# Editing a nanobody against an archaeal MazG domain

The target is a MazG nucleotide pyrophosphohydrolase domain protein from Archaea: MELERFQQEMAKRFAEFDRESGPFFLMTVLTAELGELAEAVKNDDPTGVSEELADLIFTAVSIANIYGINLSKALSEKYLDRNIKEISNEWKEPYLGKRAERL

The starting nanobody, numbered sequentially along its chain: QVQLQESGGGLVQAGGSLRLSCAASGYISGRYVAGWYRQAPGKEREFVAAIFDESNINYADSVKGRFTISRDNAKNTVYLQMNSLKPEDTAVYYCAAIPLKGFHYLYWGQGTQVTVSS

Backbone model:
Amino acid sequence: MELERFQQEMAKRFAEFDRESGPFFLMTVLTAELGELAEAVKNDDPTGVSEELADLIFTAVSIANIYGINLSKALSEKYLDRNIKEISNEWKEPYLGKRAERL
Amino acid sequence: QVQLQESGGGLVQAGGSLRLSCAASGYISGRYVAGWYRQAPGKEREFVAAIFDESNINYADSVKGRFTISRDNAKNTVYLQMNSLKPEDTAVYYCAAIPLKGFHYLYWGQGTQVTVSS
Repeated sequence: MELERFQQEMAKRFAEFDRESGPFFLMTVLTAELGELAEAVKNDDPTGVSEELADLIFTAVSIANIYGINLSKALSEKYLDRNIKEISNEWKEPYLGKRAERL
Repeated sequence: QVQLQESGGGLVQAGGSLRLSCAASGYISGRYVAGWYRQAPGKEREFVAAIFDESNINYADSVKGRFTISRDNAKNTVYLQMNSLKPEDTAVYYCAAIPLKGFHYLYWGQGTQVTVSS
């Protein structure tokens, strides 16, 4: 299932949940889910990792829908539509104009 | 399957304090994010505070520094300590919760009236 299609289906099914929860409550949930994921990783629990990743992504998609953000476009624009080597060169000197090499 | 019951509302003078409680029962025991919303007459319901644990708490800017959310997991109860109350805090206060296990639905309590007189 494509990410854009999943996000649209979630927006339809969870519109009331997103609206009533709002971003502050959902950020509290997201932070809690991150902690659950960290615990699953610490315990080497692949089933737990799978479940907490799904919960994390579900909550992140709800937040994206509140802000009207198309996640597919955001991810592509930031990470896929630009040459990764060009981005790495921009990181050689992050404090004093430095940019980091990546790839 | 999840029941939330608020208590502690009432009438208080400006500058006063109240403590709201939200007891959770049913399926939700243990791991949930809890919070408080409020709705004044003629206004939309607004976020007040949310808590998972002492390291994961968020407040609305309008109440930060005056309200403190806390919880007692042994009693499955969430508290809202409201200090320095203002007439603008007058609203019905609703407890809310989202369980971390099972389906992520937002559950609501029935609400408790808080009235702050000038």

All structures and binding effects here are predictions from modelled interfaces, not measurements.

## 1. Phe52Tyr + Tyr105Leu

What does Phe52Tyr + Tyr105Leu do to the starting nanobody? It makes a far poorer predicted binder. In CDR2, Tyr52 keeps the contact with target Ala32 and adds a hydrogen bond to target Glu36, but the pose shifts and binder Asn56 loses target Thr28 and Thr31. Leu105, in CDR3, gives up a marginal contact. The new bond apparently cannot offset the disturbance.

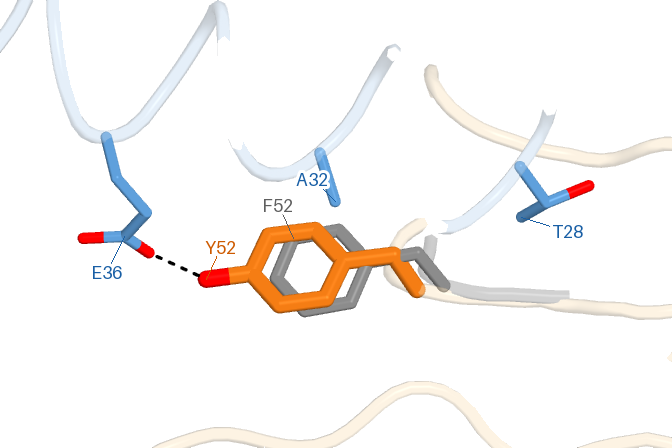
Phe52Tyr, with the old side chain gray, the new one orange, and target Thr28, Ala32 and Glu36 blue. In every panel, a dashed line is a polar contact in that particular model; the text goes by what most predictions agree on, which may be fewer bonds.

## 2. Leu100Lys + Leu106Asp

Can CDR3 take the charges of Leu100Lys + Leu106Asp? The pair is computed to be strongly unfavorable. Lys100 trades contact with target Ala32 and Glu36 for salt bridges to target Glu33 and Glu52. Asp106 hydrogen-bonds to target Ser21 but leaves Glu20 and Phe25, and binder His104 and Trp108 lose their hydrogen bonds. The leucines' nonpolar packing may be worth more than the new polar links.

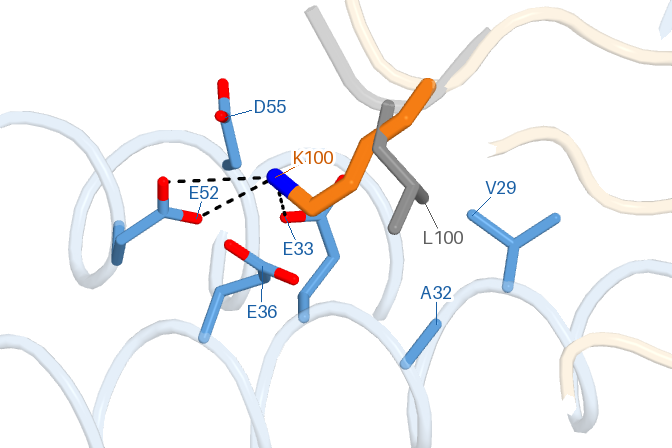
Leu100Lys near target Ala32, Glu33, Glu36 and Glu52.

## 3. Arg31Tyr + Phe103Tyr

How does Arg31Tyr + Phe103Tyr fare? By the model, this mutant is much less likely to bind. Arg31 in CDR1 forms a salt bridge with target Glu36, and Phe103 in CDR3 rests against target Phe14. The edits remove a charge and add hydroxyls, but the mutant cannot be placed reliably, so its contacts are unknown.

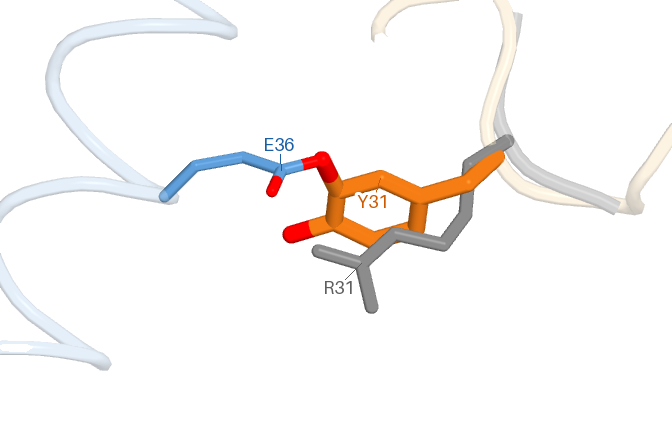
Arg31Tyr beside target Glu36.

## 4. Ala34Arg + Phe103Leu

Is there room for Ala34Arg + Phe103Leu? The result is a much poorer predicted binder, with an uncertain position on the target. Ala34 in CDR1 only grazes target Phe25, and a long, charged arginine may crowd its surroundings. Leu103 also removes the ring that meets target Phe14.

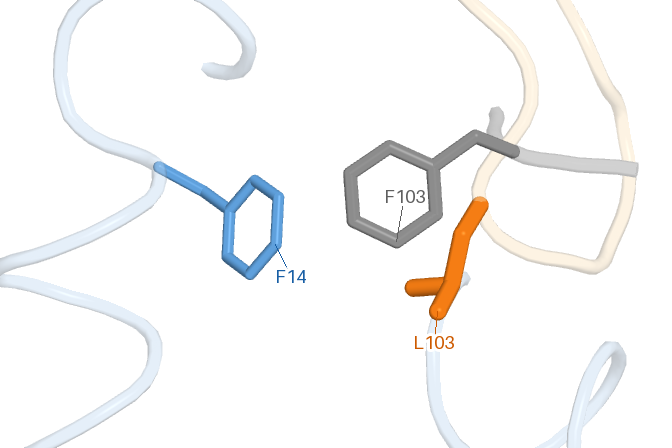
Phe103Leu near target Phe14, overlaid on the earlier design's pose.

## 5. Gly35Asp + Leu100Asn

What follows from Gly35Asp + Leu100Asn? The computed effect is very unfavorable, and no dependable binding arrangement emerges. Gly35 in CDR1 lies at the edge of target Phe25, probably a poor place for a charge. Asparagine replaces the nonpolar side chain that spans target Ala32, Glu33 and Glu36.

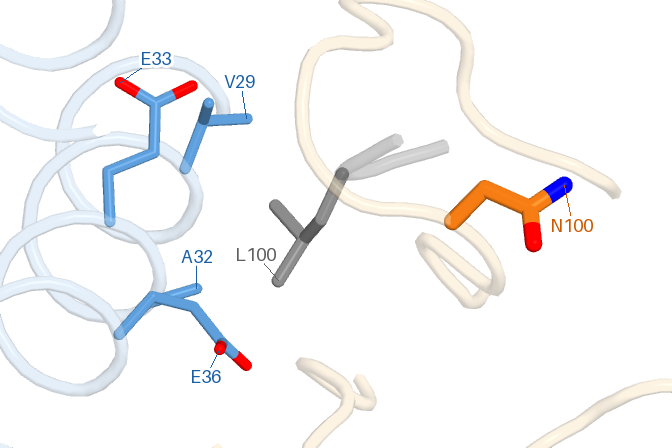
Leu100Asn near target Ala32, Glu33 and Glu36.

## 6. Ile98Met + Phe103Tyr

Are the conservative CDR3 edits Ile98Met + Phe103Tyr tolerated? The model makes binding far less likely and leaves the pose unresolved. Ile98 nestles among target Phe17, Phe25 and Val29, where flexible methionine may fit less well. Phe103Tyr is also present in mutant 3, however, so either edit could be responsible.

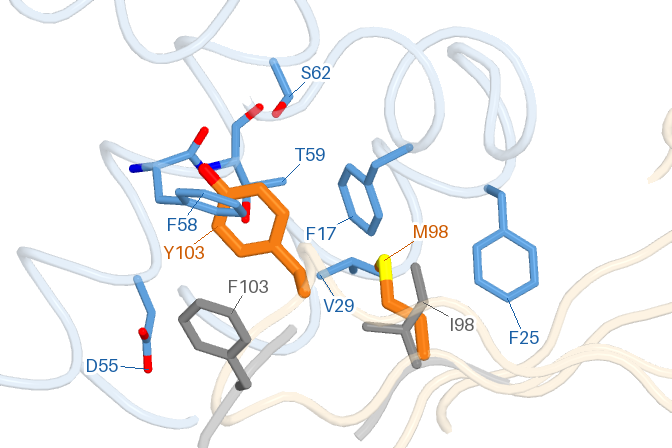
Ile98Met + Phe103Tyr overlaid on the earlier pose, with target Phe17, Phe25, Val29 and Phe58.

## 7. Ala34Val + Ala96Asp

What about replacing two alanines, through Ala34Val + Ala96Asp? This is a far weaker predicted binder, without a trustworthy pose. Ala96 in CDR3 sits against target Phe25, so aspartate would likely bury an unpaired charge. Valine also adds bulk near the same ring.

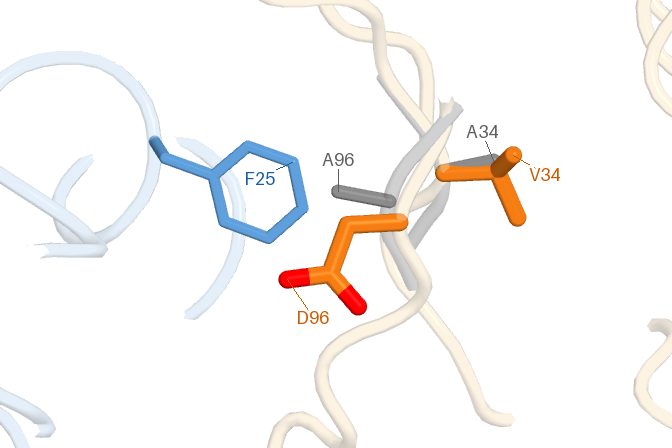
Ala34Val + Ala96Asp around target Phe25, overlaid on the earlier pose.

## 8. Val33Leu + Leu106Phe

How do the larger side chains of Val33Leu + Leu106Phe fit? They are computed to be highly unfavorable, and the placement is uncertain. Val33 in CDR1 meets target Phe25, Thr28 and Val29, while Leu106 covers target Phe17, Glu20, Ser21 and Phe25. Both edits stay hydrophobic, which suggests that shape matters here too.

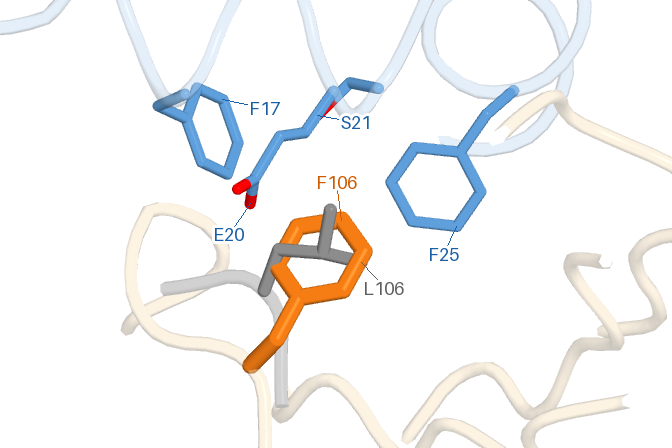
Leu106Phe among target Phe17, Glu20, Ser21 and Phe25.

## 9. Val33Phe + Asn56Thr

Where does Val33Phe + Asn56Thr lead? It gives a poorer predicted binder. Both new side chains reach target Ala32, but Phe33 leaves target Thr28, and Thr56 in CDR2 lacks asparagine's hydrogen bond to the Thr28 backbone. Binder Ile98 and Leu100 also lose contacts, perhaps displaced by the larger ring.

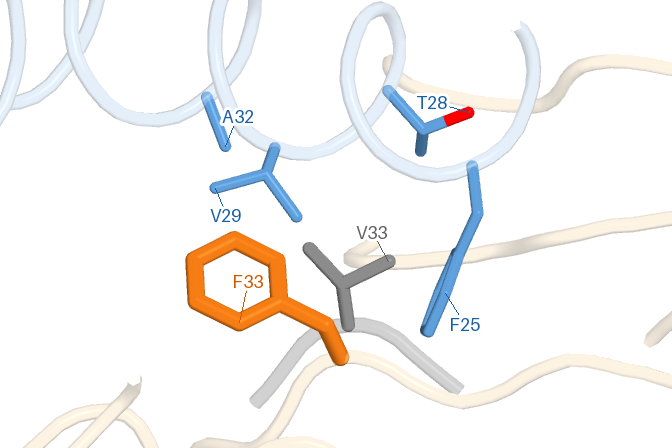
Val33Phe among target Phe25, Thr28, Val29 and Ala32.

## 10. Arg31Tyr + Leu106Phe

What happens when Arg31Tyr + Leu106Phe are combined? Binding becomes much less likely, by the model. Phe106 keeps leucine's partners, and Tyr31 touches target Glu36 without the salt bridge. Binder Leu100 loses target Glu33 and Glu36, and binder Asn56 loosens against target Thr28. The rings may unsettle the fit elsewhere.

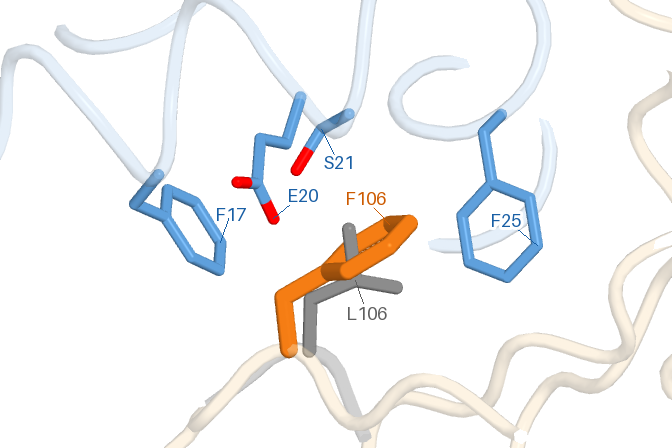
Leu106Phe with target Phe17, Glu20, Ser21 and Phe25.

## 11. Asn56Asp + Leu106Ile

Does Asn56Asp + Leu106Ile, which hardly alters size, make a difference? It is computed to be sharply unfavorable, with no reliable pose. Aspartate lacks the amide hydrogens that asparagine can offer the backbone of target Thr28. Isoleucine branches closer to its own backbone and may fit the surface around target Phe17 less well.

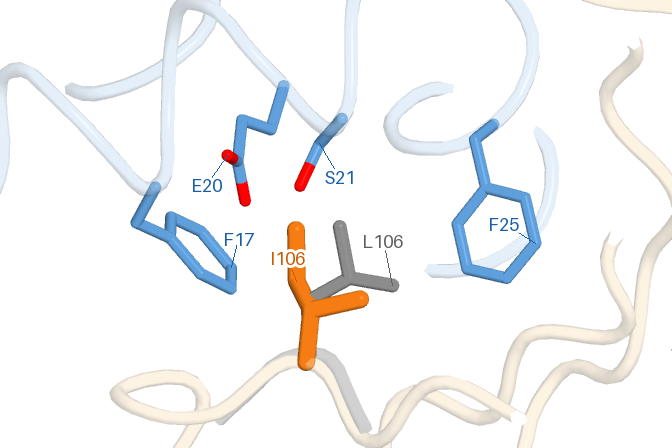
Leu106Ile overlaid on the earlier pose, near target Phe17, Glu20, Ser21 and Phe25.

## 12. Ala50Val + Leu106Gly

How does the interface respond to Ala50Val + Leu106Gly? The mutant is a far poorer predicted binder and cannot be positioned with confidence. Ala50 in CDR2 tucks against target Phe25 and Thr28, where valine may be too large. Glycine removes a side chain that covers much of the neighboring aromatic surface.

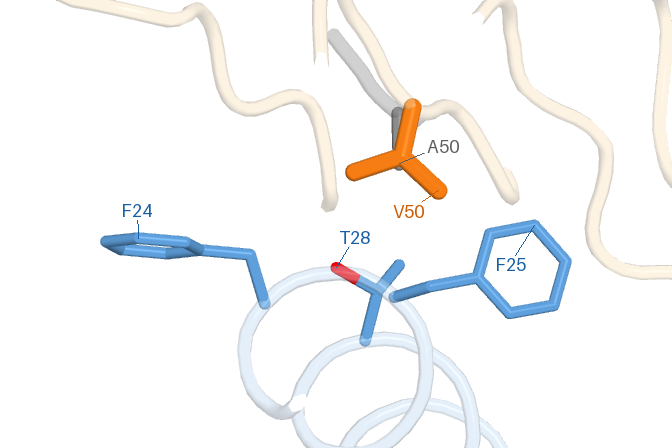
Ala50Val beside target Phe24, Phe25 and Thr28.

## 13. Asn58Thr + His104Pro

What comes of Asn58Thr + His104Pro? This mutant is a better predicted binder and becomes the running best. In CDR2, Thr58 keeps the hydrogen bond to target Thr28 and adds contact with target Phe24. In CDR3, Pro104 exchanges histidine's contacts with target Glu33 and Asp55 for a seat among target Phe14, Phe17 and Phe58. Binder Asn56 loses some packing against target Thr28. Both edits bring nonpolar surface to aromatic rings, a plausible source of the gain, though their shares cannot be separated.

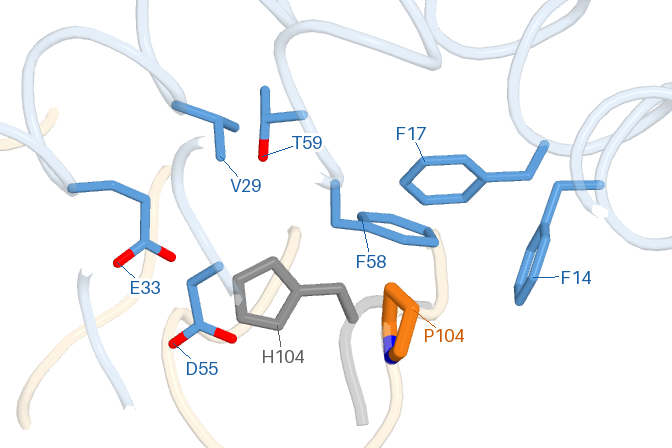
His104Pro with target Phe14, Phe17, Glu33, Asp55 and Phe58.

## 14. Arg31Asn + Tyr105Leu

What does Arg31Asn + Tyr105Leu do to the running best? Predicted binding is essentially unchanged, and the edits are not kept. Asn31 only brushes target Glu36, so the salt bridge appears dispensable. Leu105, like tyrosine, just skims target Phe17. This hints that Phe52Tyr is the costlier edit in mutant 1, although the backgrounds differ.

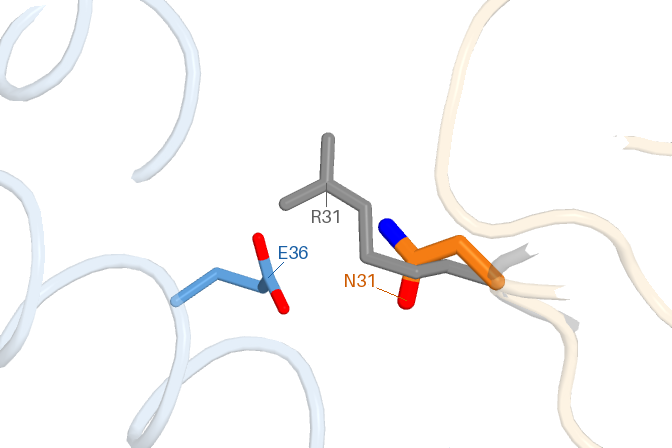
Arg31Asn beside target Glu36.

## 15. Pro104Phe + Leu106Tyr

How do the rings of Pro104Phe + Leu106Tyr suit this aromatic surface? They are computed to be strongly unfavorable. Phe104 keeps target Phe58 but loses Phe14 and Phe17. Tyr106 loses target Glu20, as does the hydrogen bond from binder Trp108. Compact side chains seem to fit this region better.

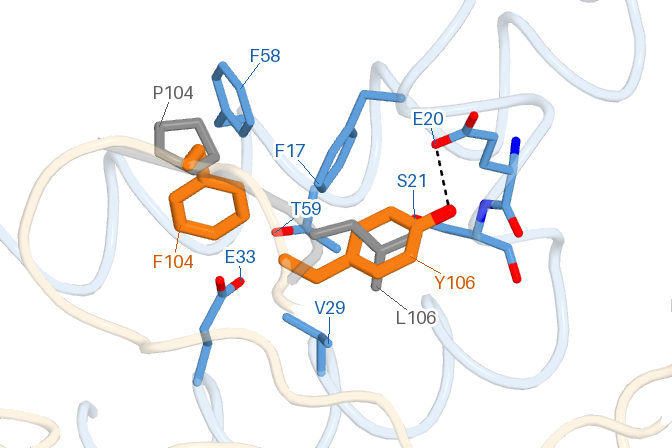
Pro104Phe + Leu106Tyr near target Phe17, Glu20, Ser21 and Phe58.

## 16. Tyr32Lys + Phe103Glu

What is the effect of Tyr32Lys + Phe103Glu? By the model, this mutant is more likely to bind, and it becomes the running best, retaining Thr58 and Pro104. Position 32 in CDR1 has no lasting target contact before or after, and Glu103 gives up target Phe14, which binder Pro104 still covers. Binder Tyr37 gains contact with target Ser21, while binder Ile98 loses target Val29. These contacts do not explain the gain.

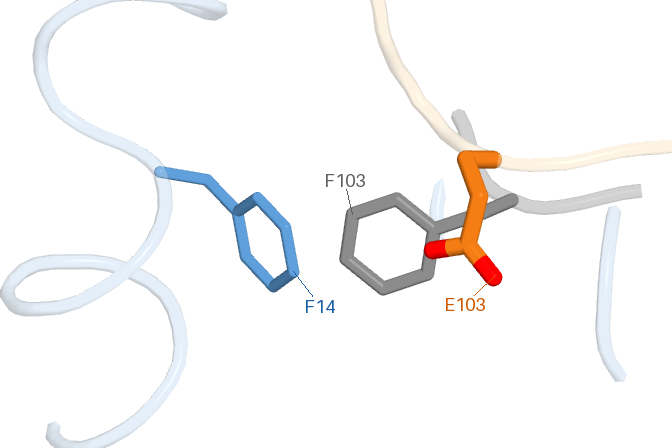
Phe103Glu near target Phe14.

## 17. Gly35Ala + Phe52Leu

Does the modest reshaping of Gly35Ala + Phe52Leu matter? It yields a much poorer predicted binder than the running best. Ala35 gains contact with target Phe25, and Leu52 still meets target Ala32. Yet binder Asn56 loses its hydrogen bond to the backbone of target Thr28, as it does in mutant 1. Phe52 may help position that neighbor.

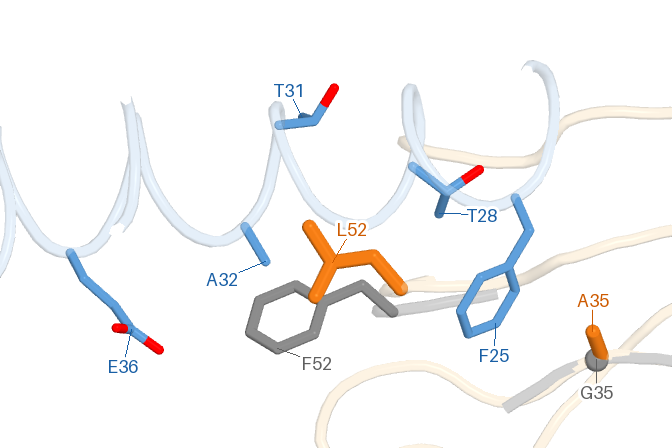
Gly35Ala + Phe52Leu with target Phe25, Thr28, Thr31 and Ala32.

## 18. Phe52Ile + Lys101Arg

How does Phe52Ile + Lys101Arg compare? The model rates it far less likely to bind. Ile52 spreads onto target Thr28 and Thr31, while binder Asn56 loses Thr31 and, again, its backbone hydrogen bond. Binder Leu100 leaves target Ala32. In CDR3, Lys101 bridges target Glu52 and Asp55, but arginine keeps only Glu52. Isoleucine's added contacts seem to come at its neighbors' expense.

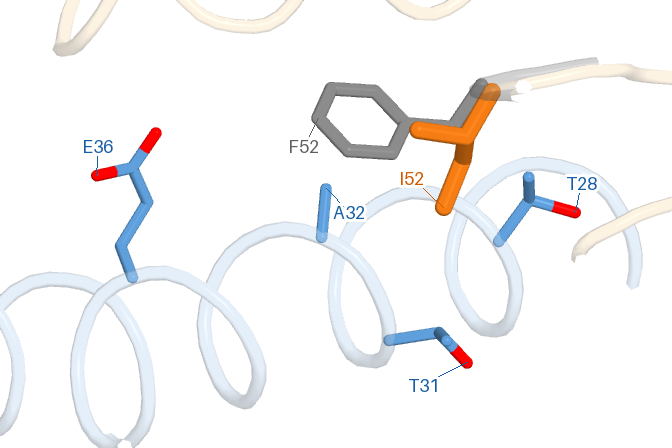
Phe52Ile among target Thr28, Thr31, Ala32 and Glu36.

## 19. Arg31Tyr + Leu100Asp

What does Arg31Tyr + Leu100Asp bring? The pair is computed to be unfavorable, so the running best stands. Both positions lose contact with the target, and binder Lys101 loses target Glu52. New salt bridges, from binder Lys32 to target Glu36 and binder Glu103 to target Arg13, do not appear to compensate. Target Glu33 and Glu36 probably repel Asp100.

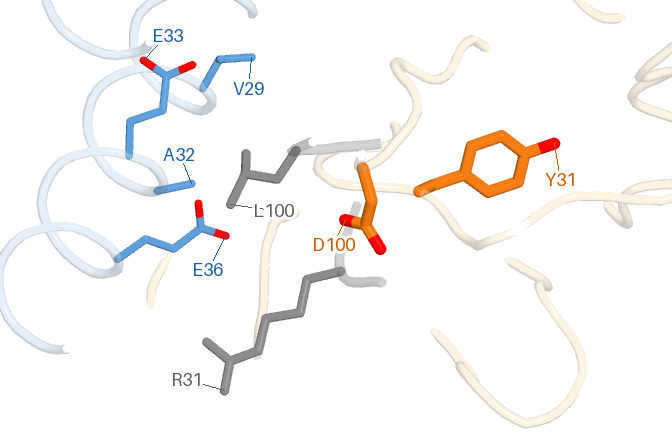
Arg31Tyr + Leu100Asp near target Ala32, Glu33 and Glu36.

## The final design

The best design overall is mutant 16, carrying Tyr32Lys + Asn58Thr + Phe103Glu + His104Pro. It is a far better predicted binder than the start, and its interface is modelled with confidence.

Its sequence is: QVQLQESGGGLVQAGGSLRLSCAASGYISGRKVAGWYRQAPGKEREFVAAIFDESNITYADSVKGRFTISRDNAKNTVYLQMNSLKPEDTAVYYCAAIPLKGEPYLYWGQGTQVTVSS

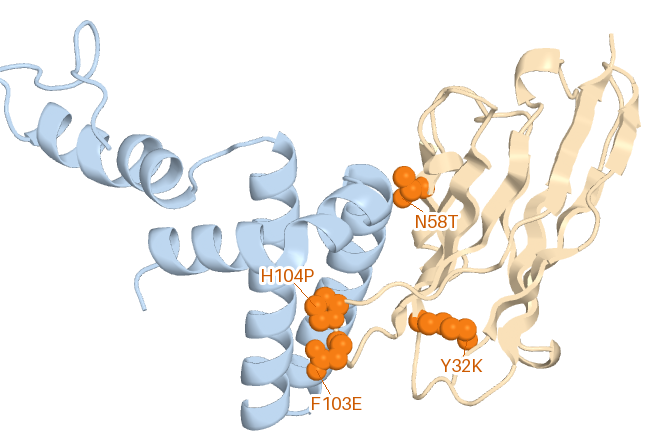
The final complex, with the target pale blue, the binder pale orange, and side chains that differ from the start as orange spheres.

## What this target wants from a binder

The predictions favor closely fitted nonpolar side chains on the target's phenylalanine-rich helices. Binder Val33, Tyr37, Phe47, Ala50, Ile98 and Leu106 surround target Phe25. Compact Pro104 meets target Phe14, Phe17 and Phe58, while Thr58 both touches target Phe24 and hydrogen-bonds to target Thr28. Binder Phe52 and Leu100 cover target Ala32.

Around this core, the favored design has an amide at binder Asn56 for the backbone of target Thr28, hydrogen bonds from framework Tyr37 and Trp108 to target Ser21 and Glu20, and a positive Lys101 for target Glu52 and Asp55. Binder positions 31 and 105 appear more forgiving, and positions 32 and 103 accept lysine and glutamate together.

The predictions argue against extra bulk or buried charge near target Phe25, polar replacements for binder Leu100, and replacing binder Phe52 or Leu106, even with similar residues. Because every edit comes paired with another, these preferences are inferences. Across the mutants, a new contact counts for little in the model when it disrupts the fit around it.